Mutating a nanobody against an archaeal DUF3194 protein

The target was a DUF3194 domain-containing protein from a Thorarchaeota archaeon: MNPVLELGLPSLTEEDIEVLAQDCEEAVTQRLFSLVPEKSISDLAVSCTLDLNPDGQLDLDIEIVLEQQYDTGHDLDAIAGQATEYGSEWLEQRLMERKTG

The starting nanobody, numbered sequentially rather than by an antibody scheme, was: QVQLVESGGGLVQAGGSLRLSCTASGRTFSIRTMAWFRQAPGKERDRVSAIILIFGSTWYHDSVKGRFTISRDNAKNTVYLQMNSLKPEDTAVYYCAASTRWGLIADSGYDYWGQGTQVTVSS

Predicted structure:
């Protein structure tokens, strides 16, 4: 039995999962550019993995690598945390839209 | 990480009511599903109720349906279990649990657990 249907997750195809993950990566990346001087960035990688398992459970993982070539006074760990939180909230909003629309 | 603290347990006569609370602290943005479990002495731990926080969708074990209500106050990072029409078989330690996944999660999929609060229902 798939209990997720009783809890009201939206229907998601494999294509939906791929697109949402890609769009989440873009959203997180744009957020990072708004928080850190782009010229200072020496390494940036954002990976969002969205997995829907056979039991109908959905999991989101966001991994950020953010490094600067010189110190600008920004707390990169805090900024990565803020961007991760933003990505999670961004995805939840997209799920809400699919459930209600 | 995430810490969960339960409160509201106690001793109550059969037919009575209790409200349990569970407050989350720490990195609460990552918590997507919360649940109440219970474990009586010598028994396996069983899921009693669950809620997906963003949707407010709920699930109840058949043994408590109609008597227990799970709810949330997202501004306070708190979920509640309102327990009405209590029976002696509801006697157990009640645990709050939280998962980073959306959905109905088996107990092995809950990443964070509270310390538990005792509920004792006398006949």

Every structure and outcome below was computed, not measured.

Mutant 1 combined F29W, F55Q and S57Y in the binder. F29 had rested on target T84 and E85, F55 on target L9, P10, L95, M96 and K99, and S57 had grazed target G8 and K99. The predicted effect was to reduce binding relative to the starting design, the current lead. No reliable pose emerged. Polar glutamine may have suited the largely hydrophobic patch under F55 poorly.

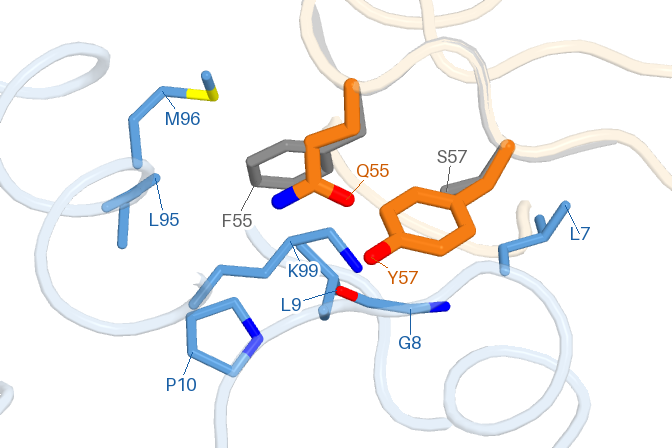
F55Q and S57Y, laid onto the earlier pose near target G8, L9, L95, M96 and K99, with old side chains gray, new ones orange and target residues blue. Dashes in these pictures mark polar contacts in a single prediction; the description keeps to bonds found in a majority of the models.

Mutant 2 carried I105W in CDR3, where isoleucine had made no consistent target contact. The change decreased predicted affinity. The binder's placement became uncertain, perhaps because the bulky indole did not fit.

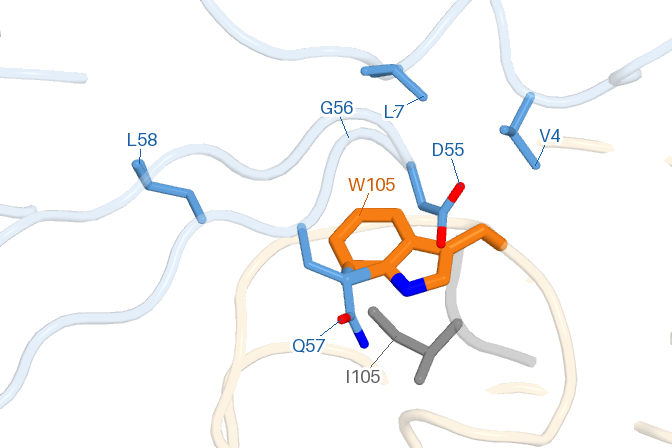
I105W near target V4, L7, D55 and Q57.

Mutant 3 carried A106S, at an alanine that had only brushed target Q57. In silico, affinity improved, and this became the current lead. S106 settled against target Q57, and the backbone of binder S108 gained a hydrogen bond to it. A small polar residue may have helped seat the loop beside this amide.

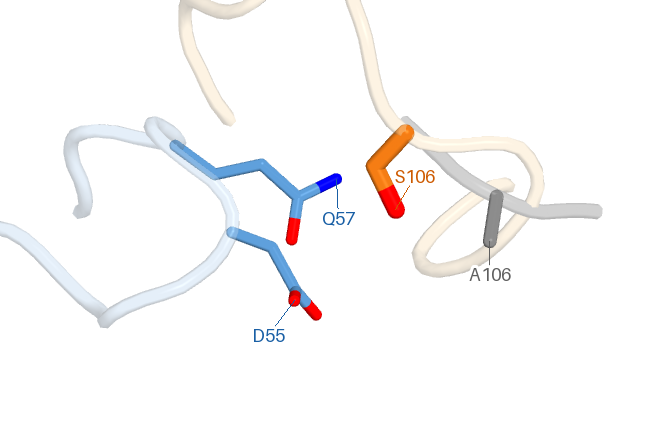
A106S near target D55 and Q57, with the old binder laid onto the new pose.

Mutant 4 combined F55L, L104F and S108G. F55 had covered its hydrophobic patch, L104 had touched target L7 and G8, and S108 had made the backbone bond to target Q57. Predicted binding came out far weaker than for the current lead. Without a dependable pose, the loss could not be assigned among the three altered contact points.

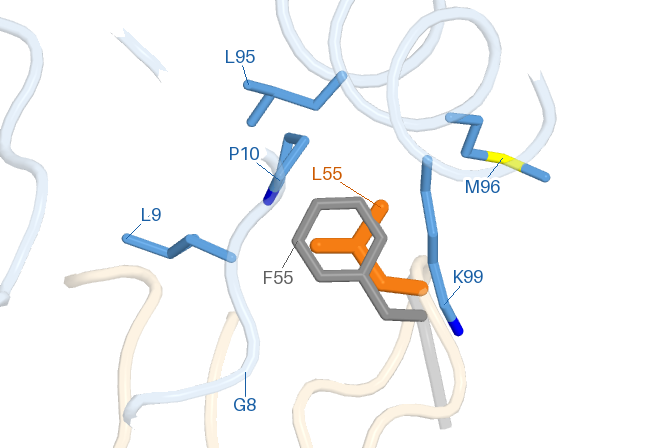
F55L near target L9, P10, L95, M96 and K99.

Mutant 5 combined R32H, F55H and L104I. R32 had hydrogen-bonded to target S88, while F55 and L104 sat as before. The forecast, in short, was much worse binding. No convincing complex formed. Histidine, shorter than arginine and more polar than phenylalanine, may have replaced neither well.

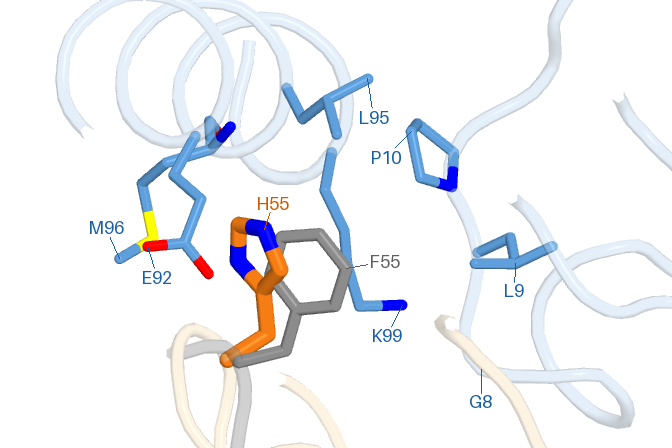
F55H, laid onto the earlier pose near target L9, L95, M96 and K99.

Mutant 6 paired R101L with G109R. R101 had hydrogen-bonded to target Q57 and formed a salt bridge with target D59, and G109 had grazed target Q57. With these mutations, affinity was expected to fall sharply. The pose was unresolved, but leucine could supply neither polar interaction, a plausible cost.

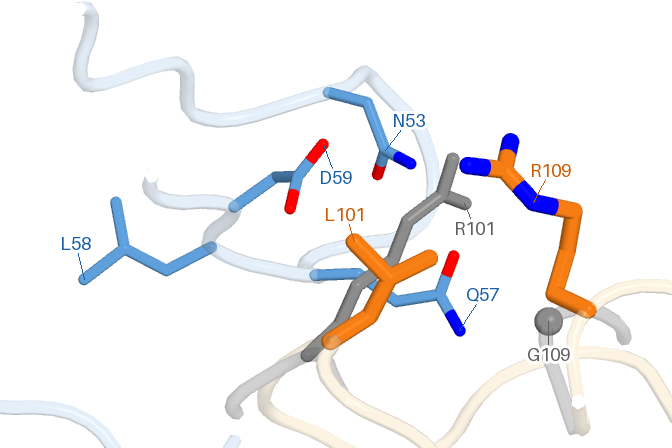
R101L and G109R, laid onto the earlier pose near target Q57, L58 and D59.

Mutant 7 paired S57D with G109P. S57 had lightly touched target G8 and K99, and G109 target Q57. The predicted effect was to improve binding, and both mutations entered the current lead. Binder D57 lay against target G8 and formed a salt bridge with target K99, while P109 made no stable contact. Binder S108 traded its backbone bond to target Q57 for another hydrogen bond to that residue, and binder L104 and S106 lost contact with target G8 and Q57, respectively. The charge pair was the likeliest benefit, though it was not tested alone.

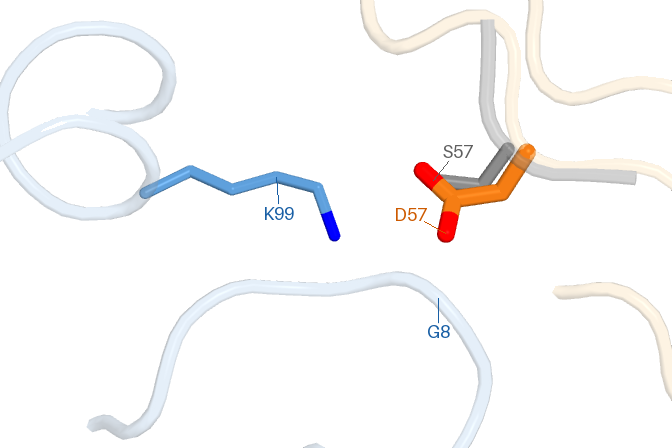
S57D near target G8 and K99.

Mutant 8 paired F29Y with G103V. F29 had leaned on target T84, E85 and S88, and G103 had skimmed target L7 and Q57. The pair greatly decreased predicted affinity. No trustworthy pose remained. Valine may have crowded the turn after binder W102, though the tyrosine could also have been responsible.

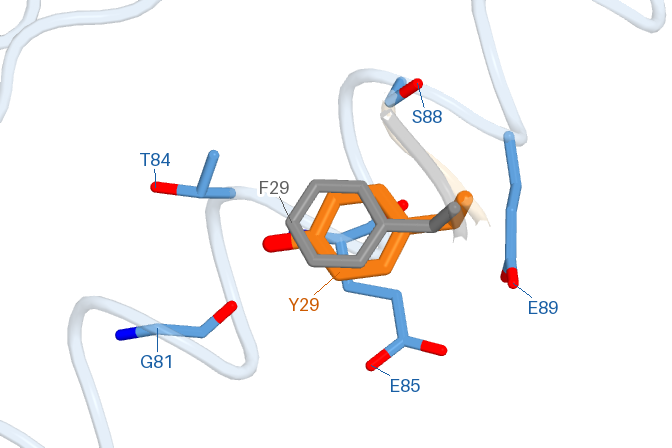
F29Y, laid onto the earlier pose near target T84, E85 and S88.

Mutant 9 paired I54F with I105Y. I54 had touched target E92 and M96. I105 by now contacted target L7 and D55, with a backbone hydrogen bond to target Q57. Computed affinity declined relative to the current lead. F54 kept the same partners, but Y105 lay on target E6 and L7 without that bond. Binder F29, F55 and W102 lost target S88, P10 and L95, respectively, suggesting that the added bulk had shifted the interface.

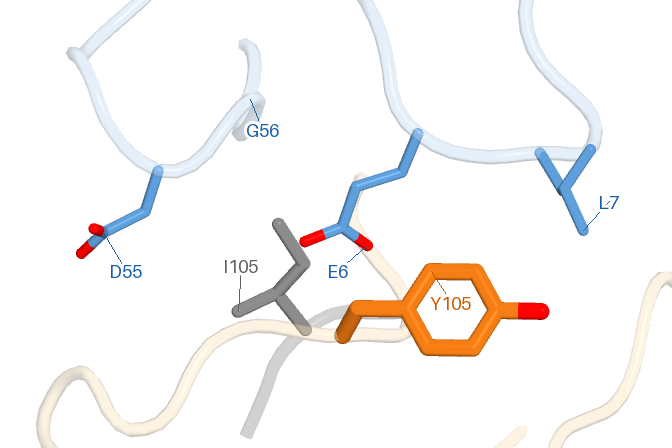
I105Y near target E6, L7 and D55.

Mutant 10 carried I105N alone, replacing the same isoleucine beside target L7, D55 and Q57. Predicted binding came out stronger, making this the current lead. N105 kept the backbone bond to target Q57 but shed the packing contacts, and the backbone of binder G103 also bonded to target Q57. Given the tryptophan and tyrosine results, this site seemed to prefer a compact polar side chain.

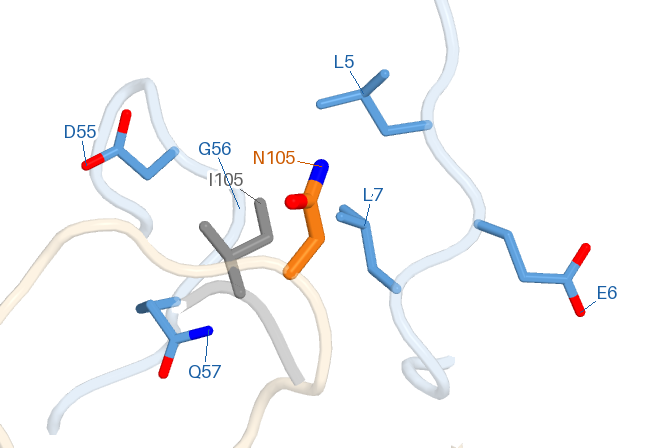
I105N near target L5, E6, L7, D55 and Q57.

Mutant 11 paired F29M with F55L, replacing the rings on target T84, E85 and S88 and on target L9, P10, L95, M96 and K99. The prediction amounted to much worse binding. M29 reached only target E85, and L55 only target L95 and M96. Binder I54 also lost target M96, and G103 its new bond. Aliphatic side chains apparently covered less of these surfaces than flat rings had.

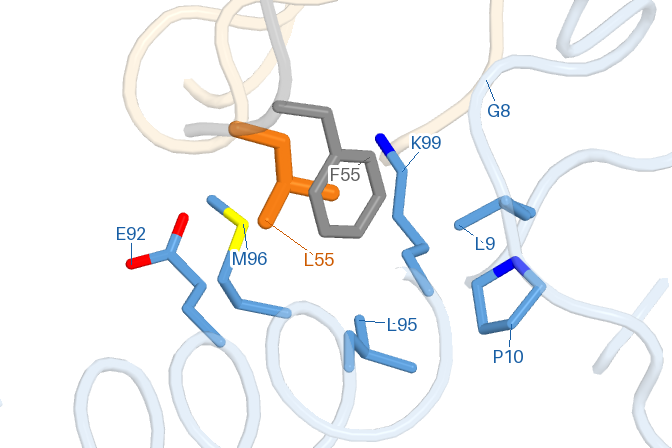
F55L near target L9, P10, L95, M96 and K99.

Mutant 12 paired R101H with W102L. R101 had lain along target Q57, L58 and D59. W102 had nestled among target L58, L60, L91, E92 and L95, hydrogen-bonding to E92 and pairing backbones with L58. Affinity was expected to drop steeply with this pair. No credible pose was found, possibly because two neighboring anchors had shrunk at once.

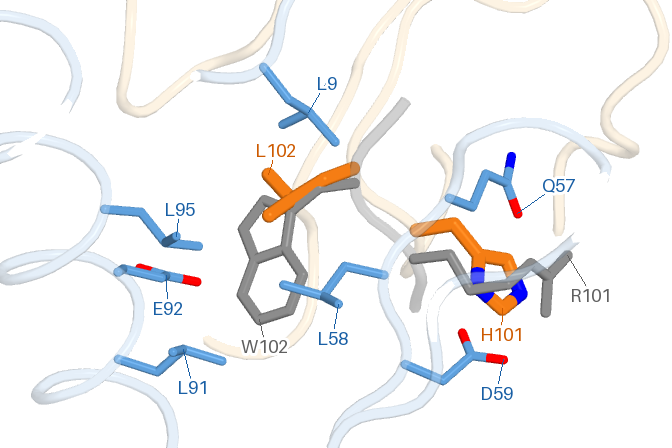
W102L and R101H near target L58, D59, L91, E92 and L95.

Mutant 13 carried only W102T, in that leucine-lined pocket between target strand and helix. Its predicted effect was to reduce binding severely. The binder had no well-defined placement. Threonine was probably too small to fill the pocket.

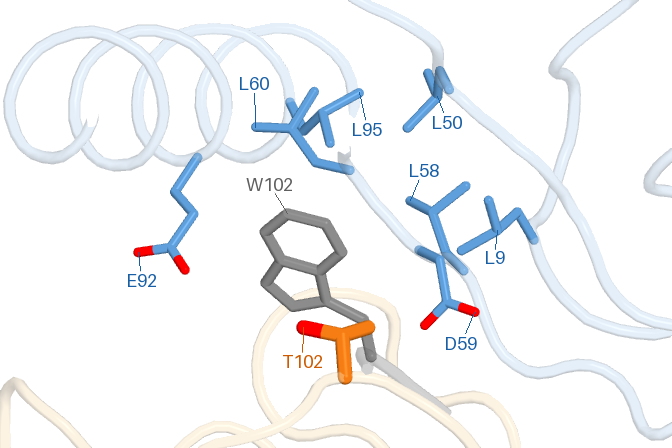
W102T near target L58, L60, E92 and L95.

Mutant 14 combined I54H, S106P and P109G. I54 had contacted target E92 and M96, S106 had brushed target Q57, and P109 had lacked a steady partner. Together they increased predicted affinity, and all three entered the current lead. H54 touched only target E92, P106 met target D55, and the restored G109 grazed target Q57. Binder N105 gained a hydrogen bond to the target L7 backbone, while F55 lost target P10 and G103 its bond to target Q57. Proline may have steadied CDR3, but no single mutation could be credited.

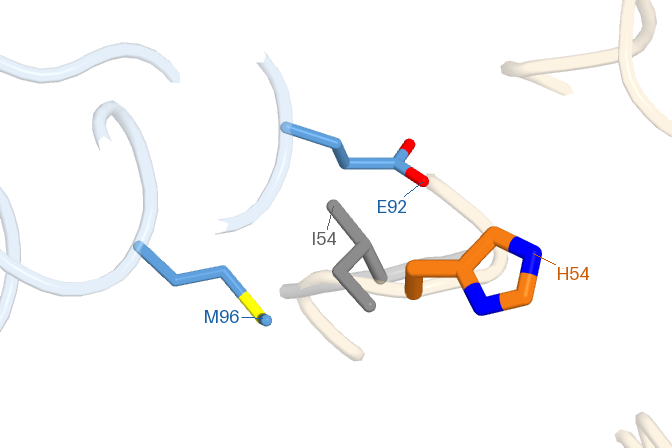
I54H near target E92 and M96.

Mutant 15 carried W102L alone, with the tryptophan still in its pocket and bonded to target L58 and E92. In silico, affinity fell far below that of the current lead. No firm pose was obtained. Hydrophobicity alone seemed insufficient, since leucine, like threonine, lacked the indole's breadth and ring NH.

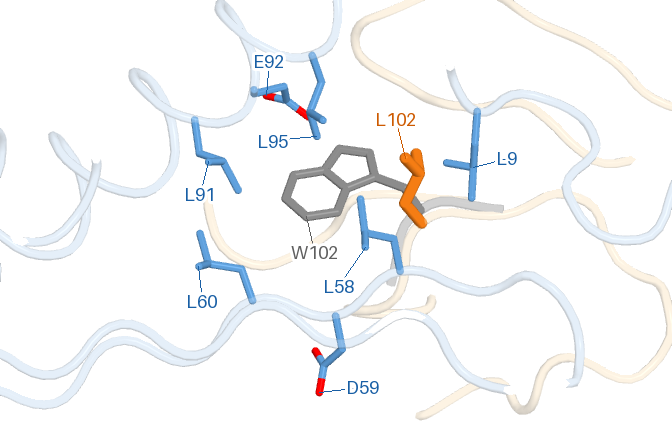
W102L, laid onto the earlier pose near target L58, L60, L91, E92 and L95.

Mutant 16 paired D57I with L104Q. Binder D57 had touched target G8 and paired with target K99, while L104 had rested on target L7, their backbones hydrogen-bonded. Modelled binding came out far weaker. The pose was indeterminate, but the mutations removed a charge from a salt bridge and made a hydrophobic contact polar, and either could have mattered.

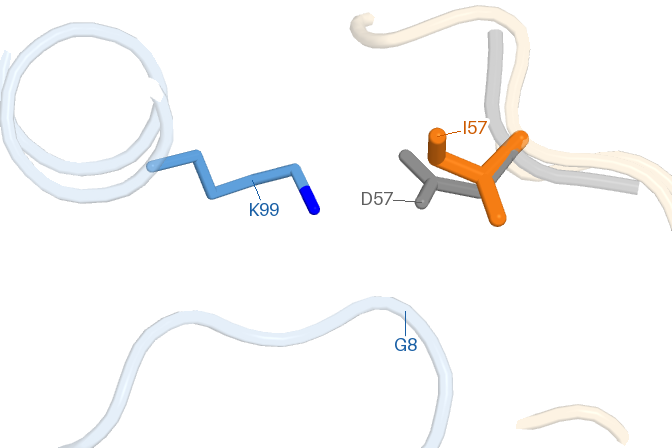
D57I, laid onto the earlier pose near target G8 and K99.

Mutant 17 combined F55Y, D57W and L104K. F55 had lain on target E92, L95, M96 and K99, binder D57 on target G8 and K99, and L104 on target L7. The outlook, briefly, was much worse predicted binding. No reliable complex emerged. Losing the acid and placing a charge beside target L7 were plausible causes, and the tyrosine's role stayed unknown.

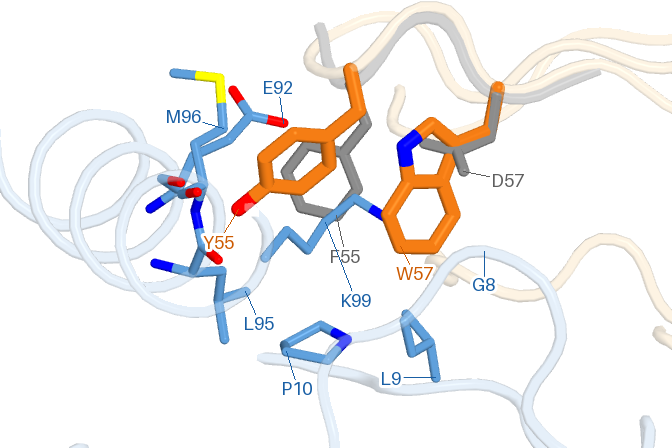
F55Y and D57W, laid onto the earlier pose near target G8, L95, M96 and K99.

The best design was mutant 14, which differed from the start by I54H, S57D, I105N and A106P and had a confident pose and far better predicted binding: QVQLVESGGGLVQAGGSLRLSCTASGRTFSIRTMAWFRQAPGKERDRVSAIILHFGDTWYHDSVKGRFTISRDNAKNTVYLQMNSLKPEDTAVYYCAASTRWGLNPDSGYDYWGQGTQVTVSS

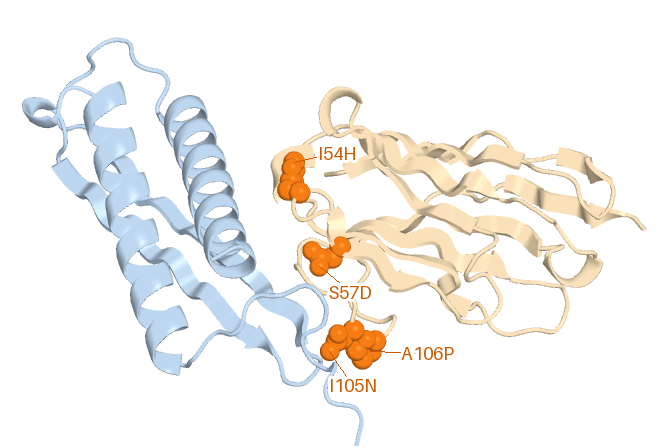
The final complex, with the target pale blue, the binder pale orange and side chains differing from the start as orange spheres.

The predictions most clearly favored tryptophan at binder position 102, among target L58, L60, L91, E92 and L95, and a compact polar residue at 105, where asparagine ultimately hydrogen-bonded to the backbones of target V4, L5, L7 and D55. On evidence from combined mutations, they also favored binder F29 and F55 against the target helix, an acid at 57 facing target K99, R101 along the target strand and L104 on target L7. Binder R32 bonded to target S88, while H54 and P106 fitted beside target E92 and D55, with their individual value unresolved. The predictions disfavored shrinking W102, placing large aromatics at 105, and combinations that replaced the phenylalanines or removed the acid.